The target is an SCP domain-containing protein from Prunus, and the sequence used here may be only one domain of it. SCP domains are also found in the plant pathogenesis-related PR-1 proteins.

The target chain reads: MGSVAKFLLAFLCINIWPQATEALRFQFRVQTANAHDFLRVHNNARKQIGLPPLEWDEKLAEFARHTANLRAVSGCGMIHSNGPYGENIFWGGGKQLWGGRFAVKSWSHEKKFYNHKTNSCVPGHMCGHYTQIVWKDTKRVGCARAACTNGGGHLIICNYDPPGNWLGEKPY

The binder is a 74-residue minibinder built from short helices, and its starting sequence reads: MTEAEREVLRLLEEGDPRVREIFESFPPEVRASVVRLFRRPFVNGREYTVEELAAAFGMTPEQLLELVRREKAR

The predicted pose of the binder on its target:
């Protein structure tokens, strides 16, 4: 009986290893799908104005993931990182499964409030998410999504390098 | 966000006229950090215009933009 119990515990530990491998494969598929969705919507917005596409950068995605995970467990606030990158933050509440395509489309729709001739935004609106997406000198993007604890929704963060939105400069 | 960055944002939100003097008292690397903060869309829950920031700092828009260019190059 004691020897069998020791073997069962060892088998349970061994059996956990295959589940960890399967979870790792699942995470890889989800991460790859999320990257494609994020990147495509960014590059659709850039193509509309003749800019070259952004490239996905896994270091930027890891940075965004770290920030999103920290915020998700500490109240899910839209609080910017202290990093050297450009940064867009989205939060969506309720029961909806907020996705990367929706967040980036929401940011891109700020274009309708942006006046390129004057480099200004309609008062009372925001344009800085759009202008970062279409920042001509930005080359790379990385994004992540985190679920807020206790049903508080989702955070979606994208980081950009080189950073855009320099005061007084036009995005394009 | 650093303590210096938080102080500048608080002074801006309150409309405190000392924001320029306090900003100029910072070491160069801290000033650069503060200037880079204004790249974010949600500073104090809103976007600041060049004109608003210039007024808060007691500068012309042209003076503010020159400051930003200098700090960007650092």
């Amino acid at each position: 009986m004691g020897s069998v119990a020791k073997f069962l515990l060892a088998f349970l530990c061994i059996n956990i290893w295959p589940q960890a491998t399967e979870a790792l494969r699942f995470q890889f598929r989800v991460q790859t799908a999320n990257a494609h969705d994020f990147l495509r919507v960014h590059n659709n917005a850039r193509k509309q104005i003749g800019l070259p596409p952004l490239e996905w950068d896994e270091k930027l995605a890891e940075f965004a993931r770290h920030t999103a995970n920290l915020r998700a467990v500490s109240g899910c606030g839209m609080i910017h990182s202290n990093g050297p990158y450009g940064e867009n933050i989205f939060w969506g509440g309720g029961k909806q499964l907020w996705g990367g395509r929706f967040a980036v489309k929401s940011w891109s729709h700020e274009k309708k409030f942006y006046n390129h001739k004057t480099n200004s935004c309609v008062p009372g609106h925001m344009c800085g998410h759009y202008t970062q997406i279409v920042w001509k000198d930005t080359k790379r993007v990385g994004c992540a999504r985190a679920a807020c604890t206790n049903g508080g929704g989702h955070l979606i963060i994208c980081n950009y390098d080189p950073p855009g939105n320099w005061l007084g400069e036009k995005p394009y | 966000m650093t303590e210096a960055e938080r102080e500048v944002l608080r002074l801006l939100e309150e409309g405190d006229p000392r924001v320029r003097e306090i900003f100029e008292s910072f070491p160069p690397e801290v000033r650069a950090s503060v200037v880079r903060l204004f790249r974010r869309p949600f500073v104090n829950g809103r976007e600041y215009t060049v004109e608003e920031l210039a007024a808060a700092f007691g500068m012309t828009p042209e003076q503010l933009l020159e400051l930003v260019r200098r700090e960007k190059a650092r």

How does this starting design sit? Its last two helices form a greasy patch around the target's Leu167: Val50 and Leu53 come from helix 4, and Leu64, Leu65 and Val68 from helix 5. Further along helix 5, Lys72 rests against the target's Trp166 and forms a salt bridge with Glu169. Arg39, at the end of helix 3, lies against Asn165 and Trp166. The loop that follows reaches another part of the surface, with Arg40 against His80, Pro41 against Gly128 and Phe42 against Met126. In the same loop, the side chain of Glu47 hydrogen-bonds to the backbone of Cys127.

The structures and binding effects described here are plausible, but all of them are computed predictions, not measurements.

### Lys72 to alanine

Lys72 sits in helix 5, near the binder's C-terminus. What happens when K72A cuts its long, charged side chain down to a methyl group?

The change is predicted to be strongly deleterious, so the starting design remains the running best. Lys72 had been lying against the target's Trp166 and pairing with Glu169. With alanine, the model no longer finds a placement it can trust. A likely reason is that alanine has no charge to offer Glu169.

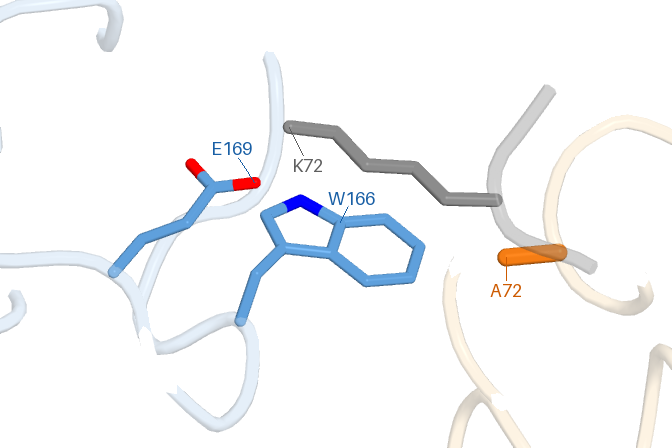
Close-up of K72A, with the old side chain gray, the new one orange and the target's Trp166 and Glu169 blue. In every panel, a dashed line is a polar contact in that particular model; a bond that most other predictions lack is treated as absent in the text.

### Glu24 to glutamine

Glu24 is in helix 2. What does E24Q do, swapping a negative charge for a neutral side chain of similar size?

This candidate is predicted to be strongly beneficial and becomes the running best. Yet neither Glu24 nor Gln24 has a steady contact with the target. The differences appear elsewhere: Phe38 now rests against the target's Leu167 and the side chain of Arg40 hydrogen-bonds to the backbone of Tyr85, while Leu64 lets go of Leu167. These shifts don't clearly explain so large an effect.

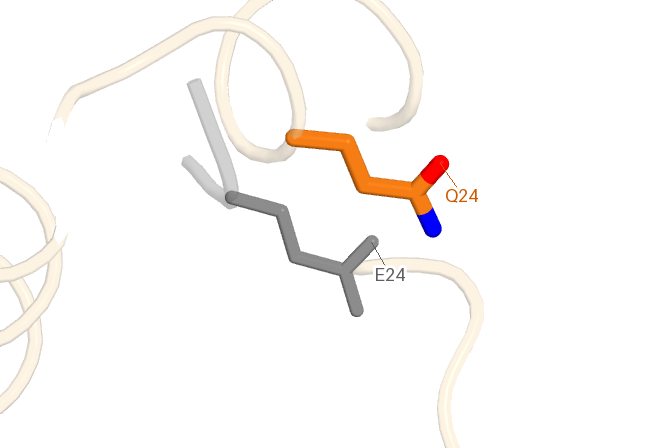
Close-up of E24Q, where no target residue is close enough to be drawn.

### Val19 to phenylalanine

Val19 is also in helix 2. How does the design respond to V19F, which puts a bulky aromatic ring in place of a small greasy side chain?

V19F is predicted to be deleterious, and the running best stands. Residue 19 doesn't steadily touch the target in either version, but the binder's pose shifts. Phe38 moves from Leu167 to Trp166, and the backbone bonds from Met1 to Asn82 and from Arg39 to Asn165 disappear. New hydrogen bonds form to Ser81 and Leu167. The larger ring may disturb the binder's own packing, though the contacts can't confirm it.

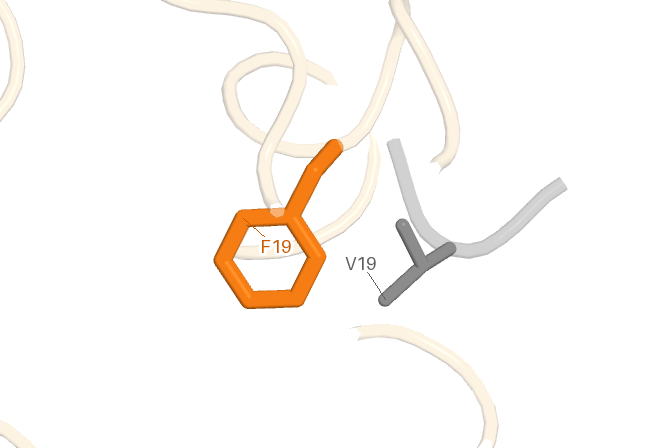
Close-up of V19F, with the old binder laid onto the new pose and no target residue close enough to be drawn.

### Leu53 to lysine

Leu53 belongs to helix 4. Can this position accept L53K, a long side chain with a positive charge at its tip?

The prediction is strongly deleterious, and the change is not kept. Both Leu53 and Lys53 lie against the target's Leu167, so contact alone doesn't separate them. The probable difference is chemical: a charge is a poor partner for a greasy leucine. Around it, Phe38 loses Leu167 and Met1 loses its bond to Asn82, while Leu64 regains Leu167 and Arg39 bonds to the backbone of Gly164.

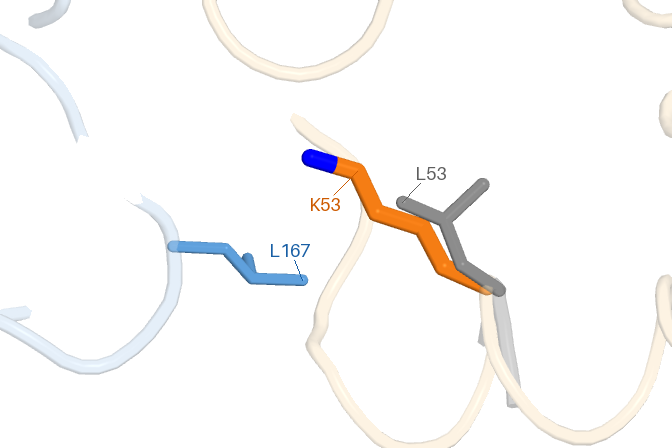
Close-up of L53K, with the target's Leu167 drawn.

### Lys72 to arginine

Back in helix 5, what if Lys72 keeps its positive charge but changes shape, as in K72R?

Here the effect is predicted to be neutral, and the running best keeps its lysine. Arg72 holds the salt bridge with the target's Glu169, adds one with Asp137, and still lies against Trp166. Glu71 also comes to rest on Trp166. Keeping the positive charge is probably what preserves the design, while the additional contacts bring no clear predicted gain.

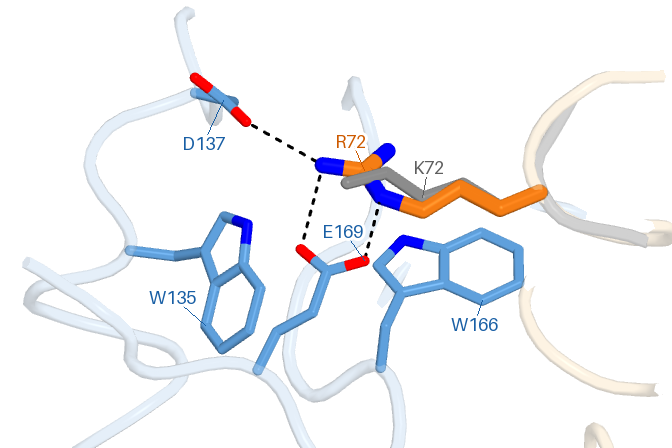
Close-up of K72R, with the target's Trp135, Asp137, Trp166 and Glu169 drawn.

### Pro41 to threonine

Pro41 lies in the loop after helix 3. What follows from P41T, which trades a rigid residue for a more flexible, polar one?

P41T is predicted to be deleterious and is left behind. Pro41 had rested against the target's Gly128 and His129. In the new, shifted pose, Thr41 instead bonds backbone to backbone with Asn165 and touches Leu167. Phe42 moves onto His129, while Arg39 loses Pro163 and Phe38 loses Leu167. Losing proline's rigidity may let the loop resettle less favorably.

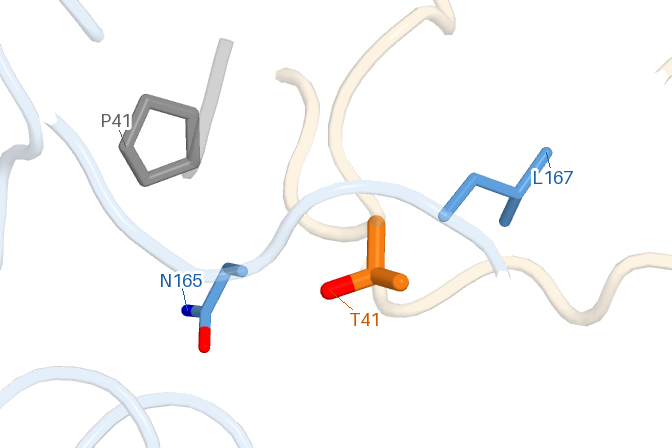
Close-up of P41T, with the old binder laid onto the new pose and the target's Asn165 and Leu167 drawn.

### Val35 to asparagine

Val35 is in helix 3. How well does the design take V35N, a polar side chain where a greasy one was?

Poorly: the change is predicted to be strongly deleterious, and valine stays. Val35 only grazes the target's Leu167, and Asn35 has no steady contact at all. The pose shifts too, and Arg40 leaves His80 and Ser81 for a backbone bond with Asn165. So small a direct contact hardly accounts for the size of the drop; asparagine's polarity may also suit the surroundings of this helix badly.

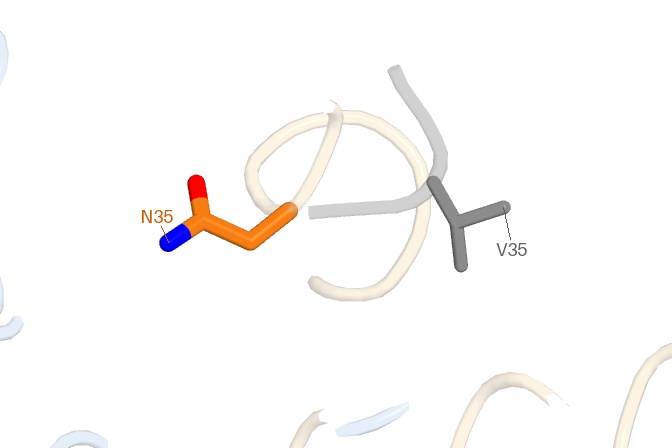
Close-up of V35N, with the old binder laid onto the new pose and no target residue close enough to be drawn.

### Met1 to alanine

Met1 is the first residue of the chain, in a loop. Does it matter if M1A trims its side chain?

It does, according to the model: M1A is predicted to be strongly deleterious, and the running best is unchanged. Met1 had used its backbone to hydrogen-bond with the target's Asn82, whereas Ala1 merely rests against that residue. The pose shifts, and Arg40 swaps His80 for Asn119, Thr131 and Asn165. Because alanine has a backbone as well, the lost bond probably reflects the shift, whose cause the contacts don't reveal.

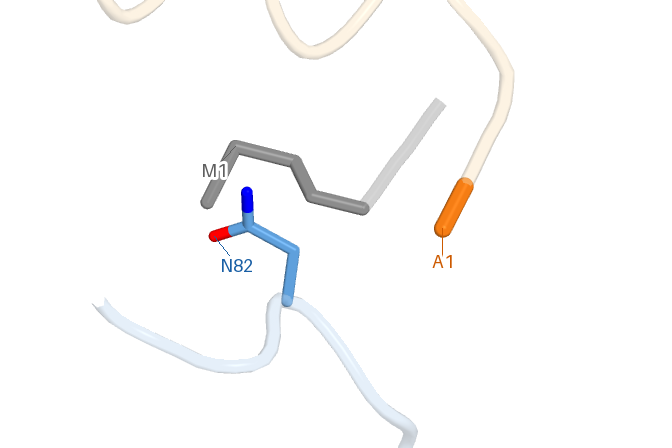
Close-up of M1A, with the old binder laid onto the new pose and the target's Asn82 drawn.

### Arg40 to glutamine

Arg40 sits in the loop after helix 3. What does R40Q change, replacing a long charged side chain with a shorter neutral one?

R40Q is predicted to be beneficial, and this candidate is the new running best. Arg40 had lain against the target's His80, with side-chain hydrogen bonds to the backbone of Ser81, Gly83 and Tyr85. Gln40 stays on His80, also reaches Gly86 and Glu87, and bonds to the backbone of Tyr85 and Glu87. Glutamine can still hydrogen-bond without a charge, which may be enough here. Met1's bond to Asn82 is lost along the way.

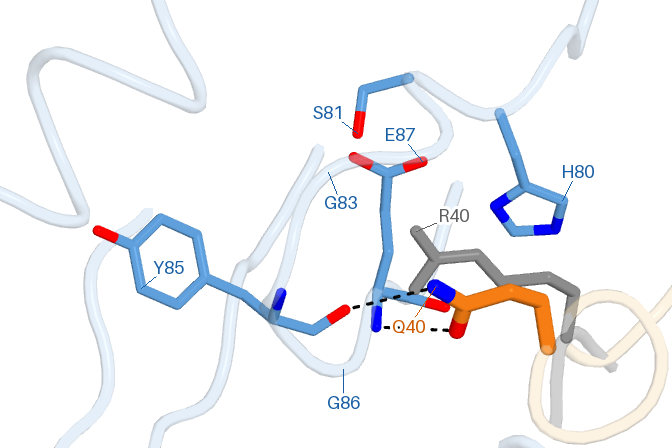
Close-up of R40Q, with the target's His80, Ser81, Gly83, Tyr85, Gly86 and Glu87 drawn.

### Arg39 to lysine

Next door, at the end of helix 3, is Arg39. Is its positive charge all that counts, as R39K would test?

R39K is predicted to be deleterious, so arginine remains. Lys39 keeps the backbone bond to the target's Asn165 and still lies against Asn165 and Trp166, but it no longer touches Pro163. Gln40 also loses Glu87. Since the charge is the same, arginine's larger, flatter end group is the likelier reason for its advantage.

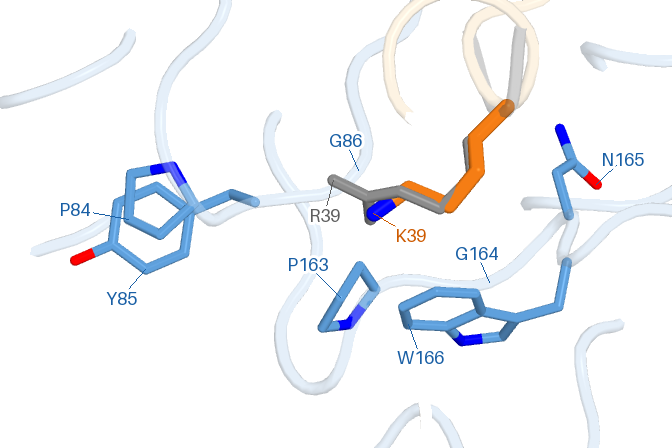
Close-up of R39K, with the target's Pro84, Tyr85, Gly86, Pro163, Gly164, Asn165 and Trp166 drawn.

### Phe42 to tyrosine

Phe42 is in the loop that faces the target's Met78 and Met126. What does F42Y do by adding a hydroxyl to the ring?

It is predicted to make no real difference, a neutral result, and phenylalanine is retained. Tyr42 lies against the same two methionines, and its backbone gains a bond to His80. Against that, Pro41 loses its own backbone bond to His80 and Phe38 loses Leu167. The ring is preserved, which fits the small effect.

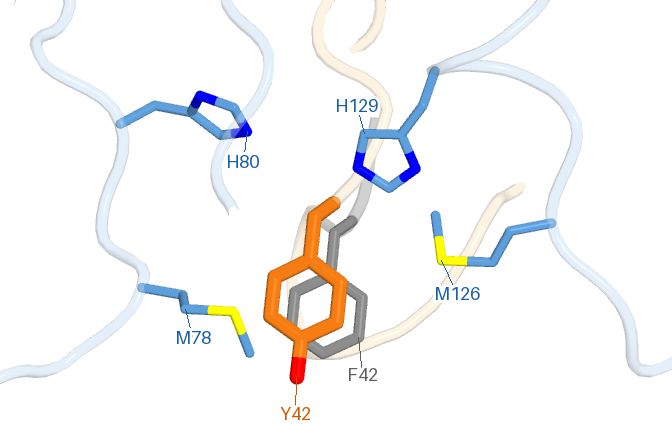
Close-up of F42Y, with the target's Met78, His80, Met126 and His129 drawn.

### Phe42 to asparagine

What if the ring goes altogether, with F42N placing a small polar side chain in the same loop?

This candidate is predicted to be beneficial and becomes the running best. That is surprising from the contacts alone: Asn42 keeps the target's Met126 but gives up Met78, and Gln40 loses Glu87. Nothing listed as gained explains the improvement. Polarity by itself is not a safe explanation either, since the tyrosine version was neutral.

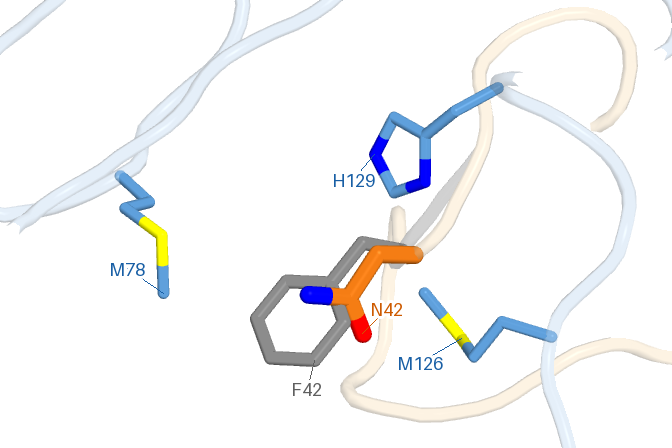
Close-up of F42N, with the target's Met78, Met126 and His129 drawn.

### Leu12 to isoleucine

Leu12 is in helix 1. Does L12I, which only rearranges the branches of a greasy side chain, have any effect?

The change is predicted to be deleterious and isn't carried forward. Neither Leu12 nor Ile12 steadily touches the target, and no other contact changes. The interface therefore offers no explanation; a slightly different fit inside the binder is possible, but unproven.

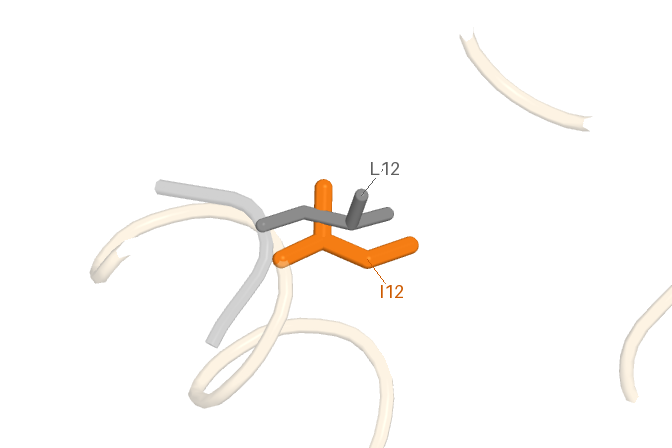
Close-up of L12I, where no target residue is close enough to be drawn.

### Arg46 to lysine

Arg46 is in the loop before helix 4. How much depends on which positive residue sits here, as R46K asks?

Very little, it seems: R46K is predicted to be neutral, and the running best keeps arginine. Both residues only brush the target's Met126. Gln40 gains contact with Gly86 and Glu87, without a clear predicted benefit. The shared charge and light contact fit this result.

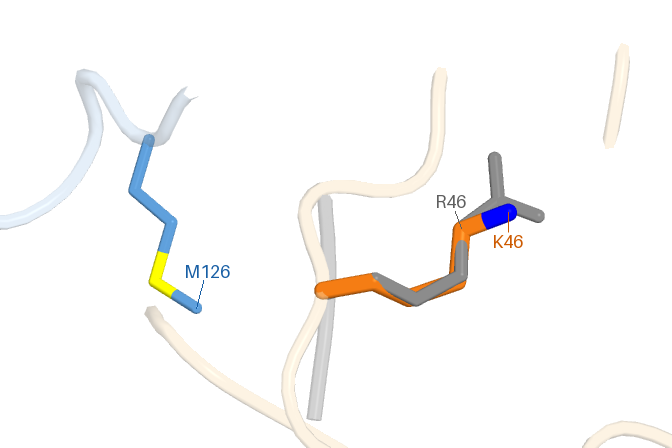
Close-up of R46K, with the target's Met126 drawn.

### Glu47 to tyrosine

Glu47 is one residue further along that loop. Can E47Y replace its negative charge with a large aromatic ring?

The change is predicted to be strongly deleterious, and glutamate stays. Glu47 had rested against the target's Met126 and Cys127, with its side chain hydrogen-bonded to the backbone of Cys127 and Gly128. Tyr47 loses all of this and touches only Cys121. The lost hydrogen bonds are the likeliest cause.

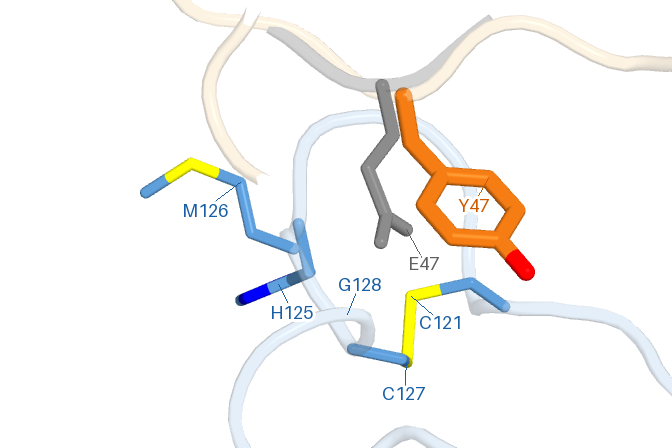
Close-up of E47Y, with the target's Cys121, His125, Met126, Cys127 and Gly128 drawn.

### Leu53 to isoleucine

Lysine has already been tried at Leu53 in helix 4. What about L53I, which stays greasy?

L53I is predicted to be neutral, and leucine is kept. Ile53 rests against the target's Leu167 just as Leu53 does. Together with the lysine result, this suggests that the position needs a greasy side chain more than one exact shape.

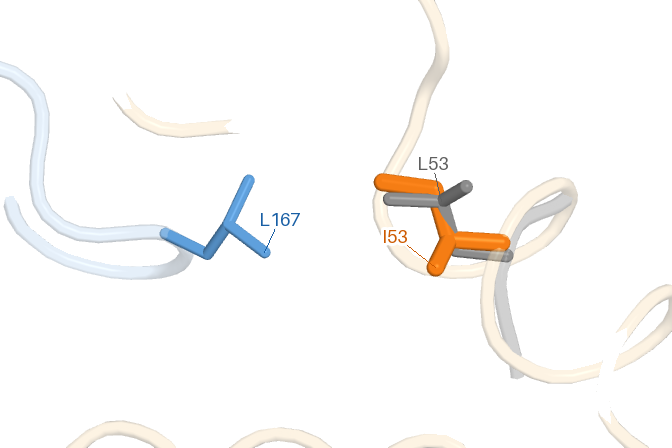
Close-up of L53I, with the target's Leu167 drawn.

### Lys72 to arginine, on the current background

With the loop now altered, does K72R behave differently from before?

Once more it is predicted to be neutral, and the running best keeps lysine. Lys72 lies against the target's Trp166 and Glu169 and pairs with Glu169. Arg72 does the same and adds a salt bridge with Asp137. As before, the shared positive charge probably matters more than the extra partner.

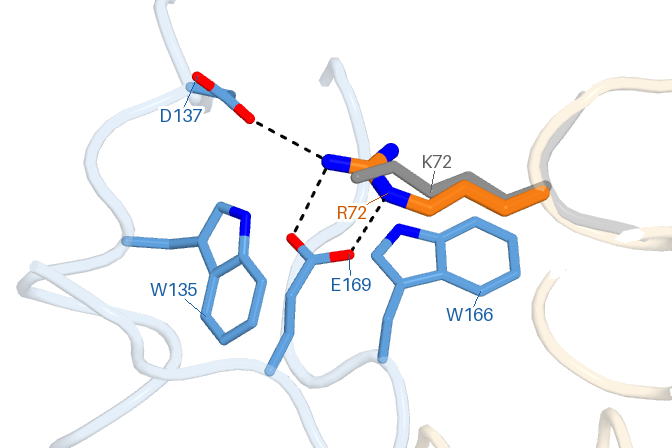
Close-up of K72R, with the target's Trp135, Asp137, Trp166 and Glu169 drawn.

### The final design

The overall best is the candidate carrying E24Q, R40Q and F42N, and it is predicted to be far better than the starting design. Its sequence reads: MTEAEREVLRLLEEGDPRVREIFQSFPPEVRASVVRLFRQPNVNGREYTVEELAAAFGMTPEQLLELVRREKAR

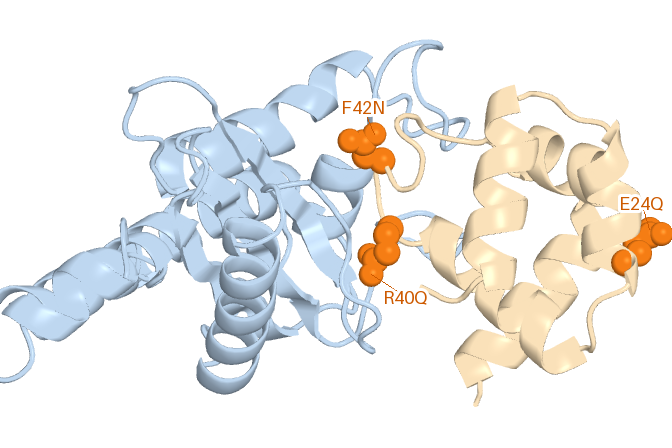
The whole final complex, with the target pale blue, the binder pale orange and the side chains that differ from the start shown as orange spheres.

### What this target wants from a binder

Around the target's Leu167, the predictions favor greasy side chains. At position 53, leucine and isoleucine serve equally well, while lysine is strongly disfavored. Val50, Leu65 and Val68 share this patch but were never varied, so their tolerance is unknown.

Beside Trp166 and Glu169, position 72 wants a long, positively charged side chain: lysine and arginine are interchangeable, and alanine fails. Position 39, against Pro163, Asn165 and Trp166, is pickier and favors arginine over lysine.

In the loop, position 47 favors glutamate, whose side chain bonds to the backbone of Cys127 and Gly128; tyrosine loses those bonds. Position 40 favors glutamine over arginine near His80 and Tyr85. Position 41 favors proline over threonine. Position 42 favors asparagine over phenylalanine or tyrosine, for reasons the contacts don't show. Position 46 accepts either arginine or lysine.

The predictions advise against placing a charge on the greasy patch, trimming Met1 or making Val35 polar. They also warn against judging a residue only by whether it touches the target: E24Q helps, while V19F and L12I hurt, all without steady contacts of their own.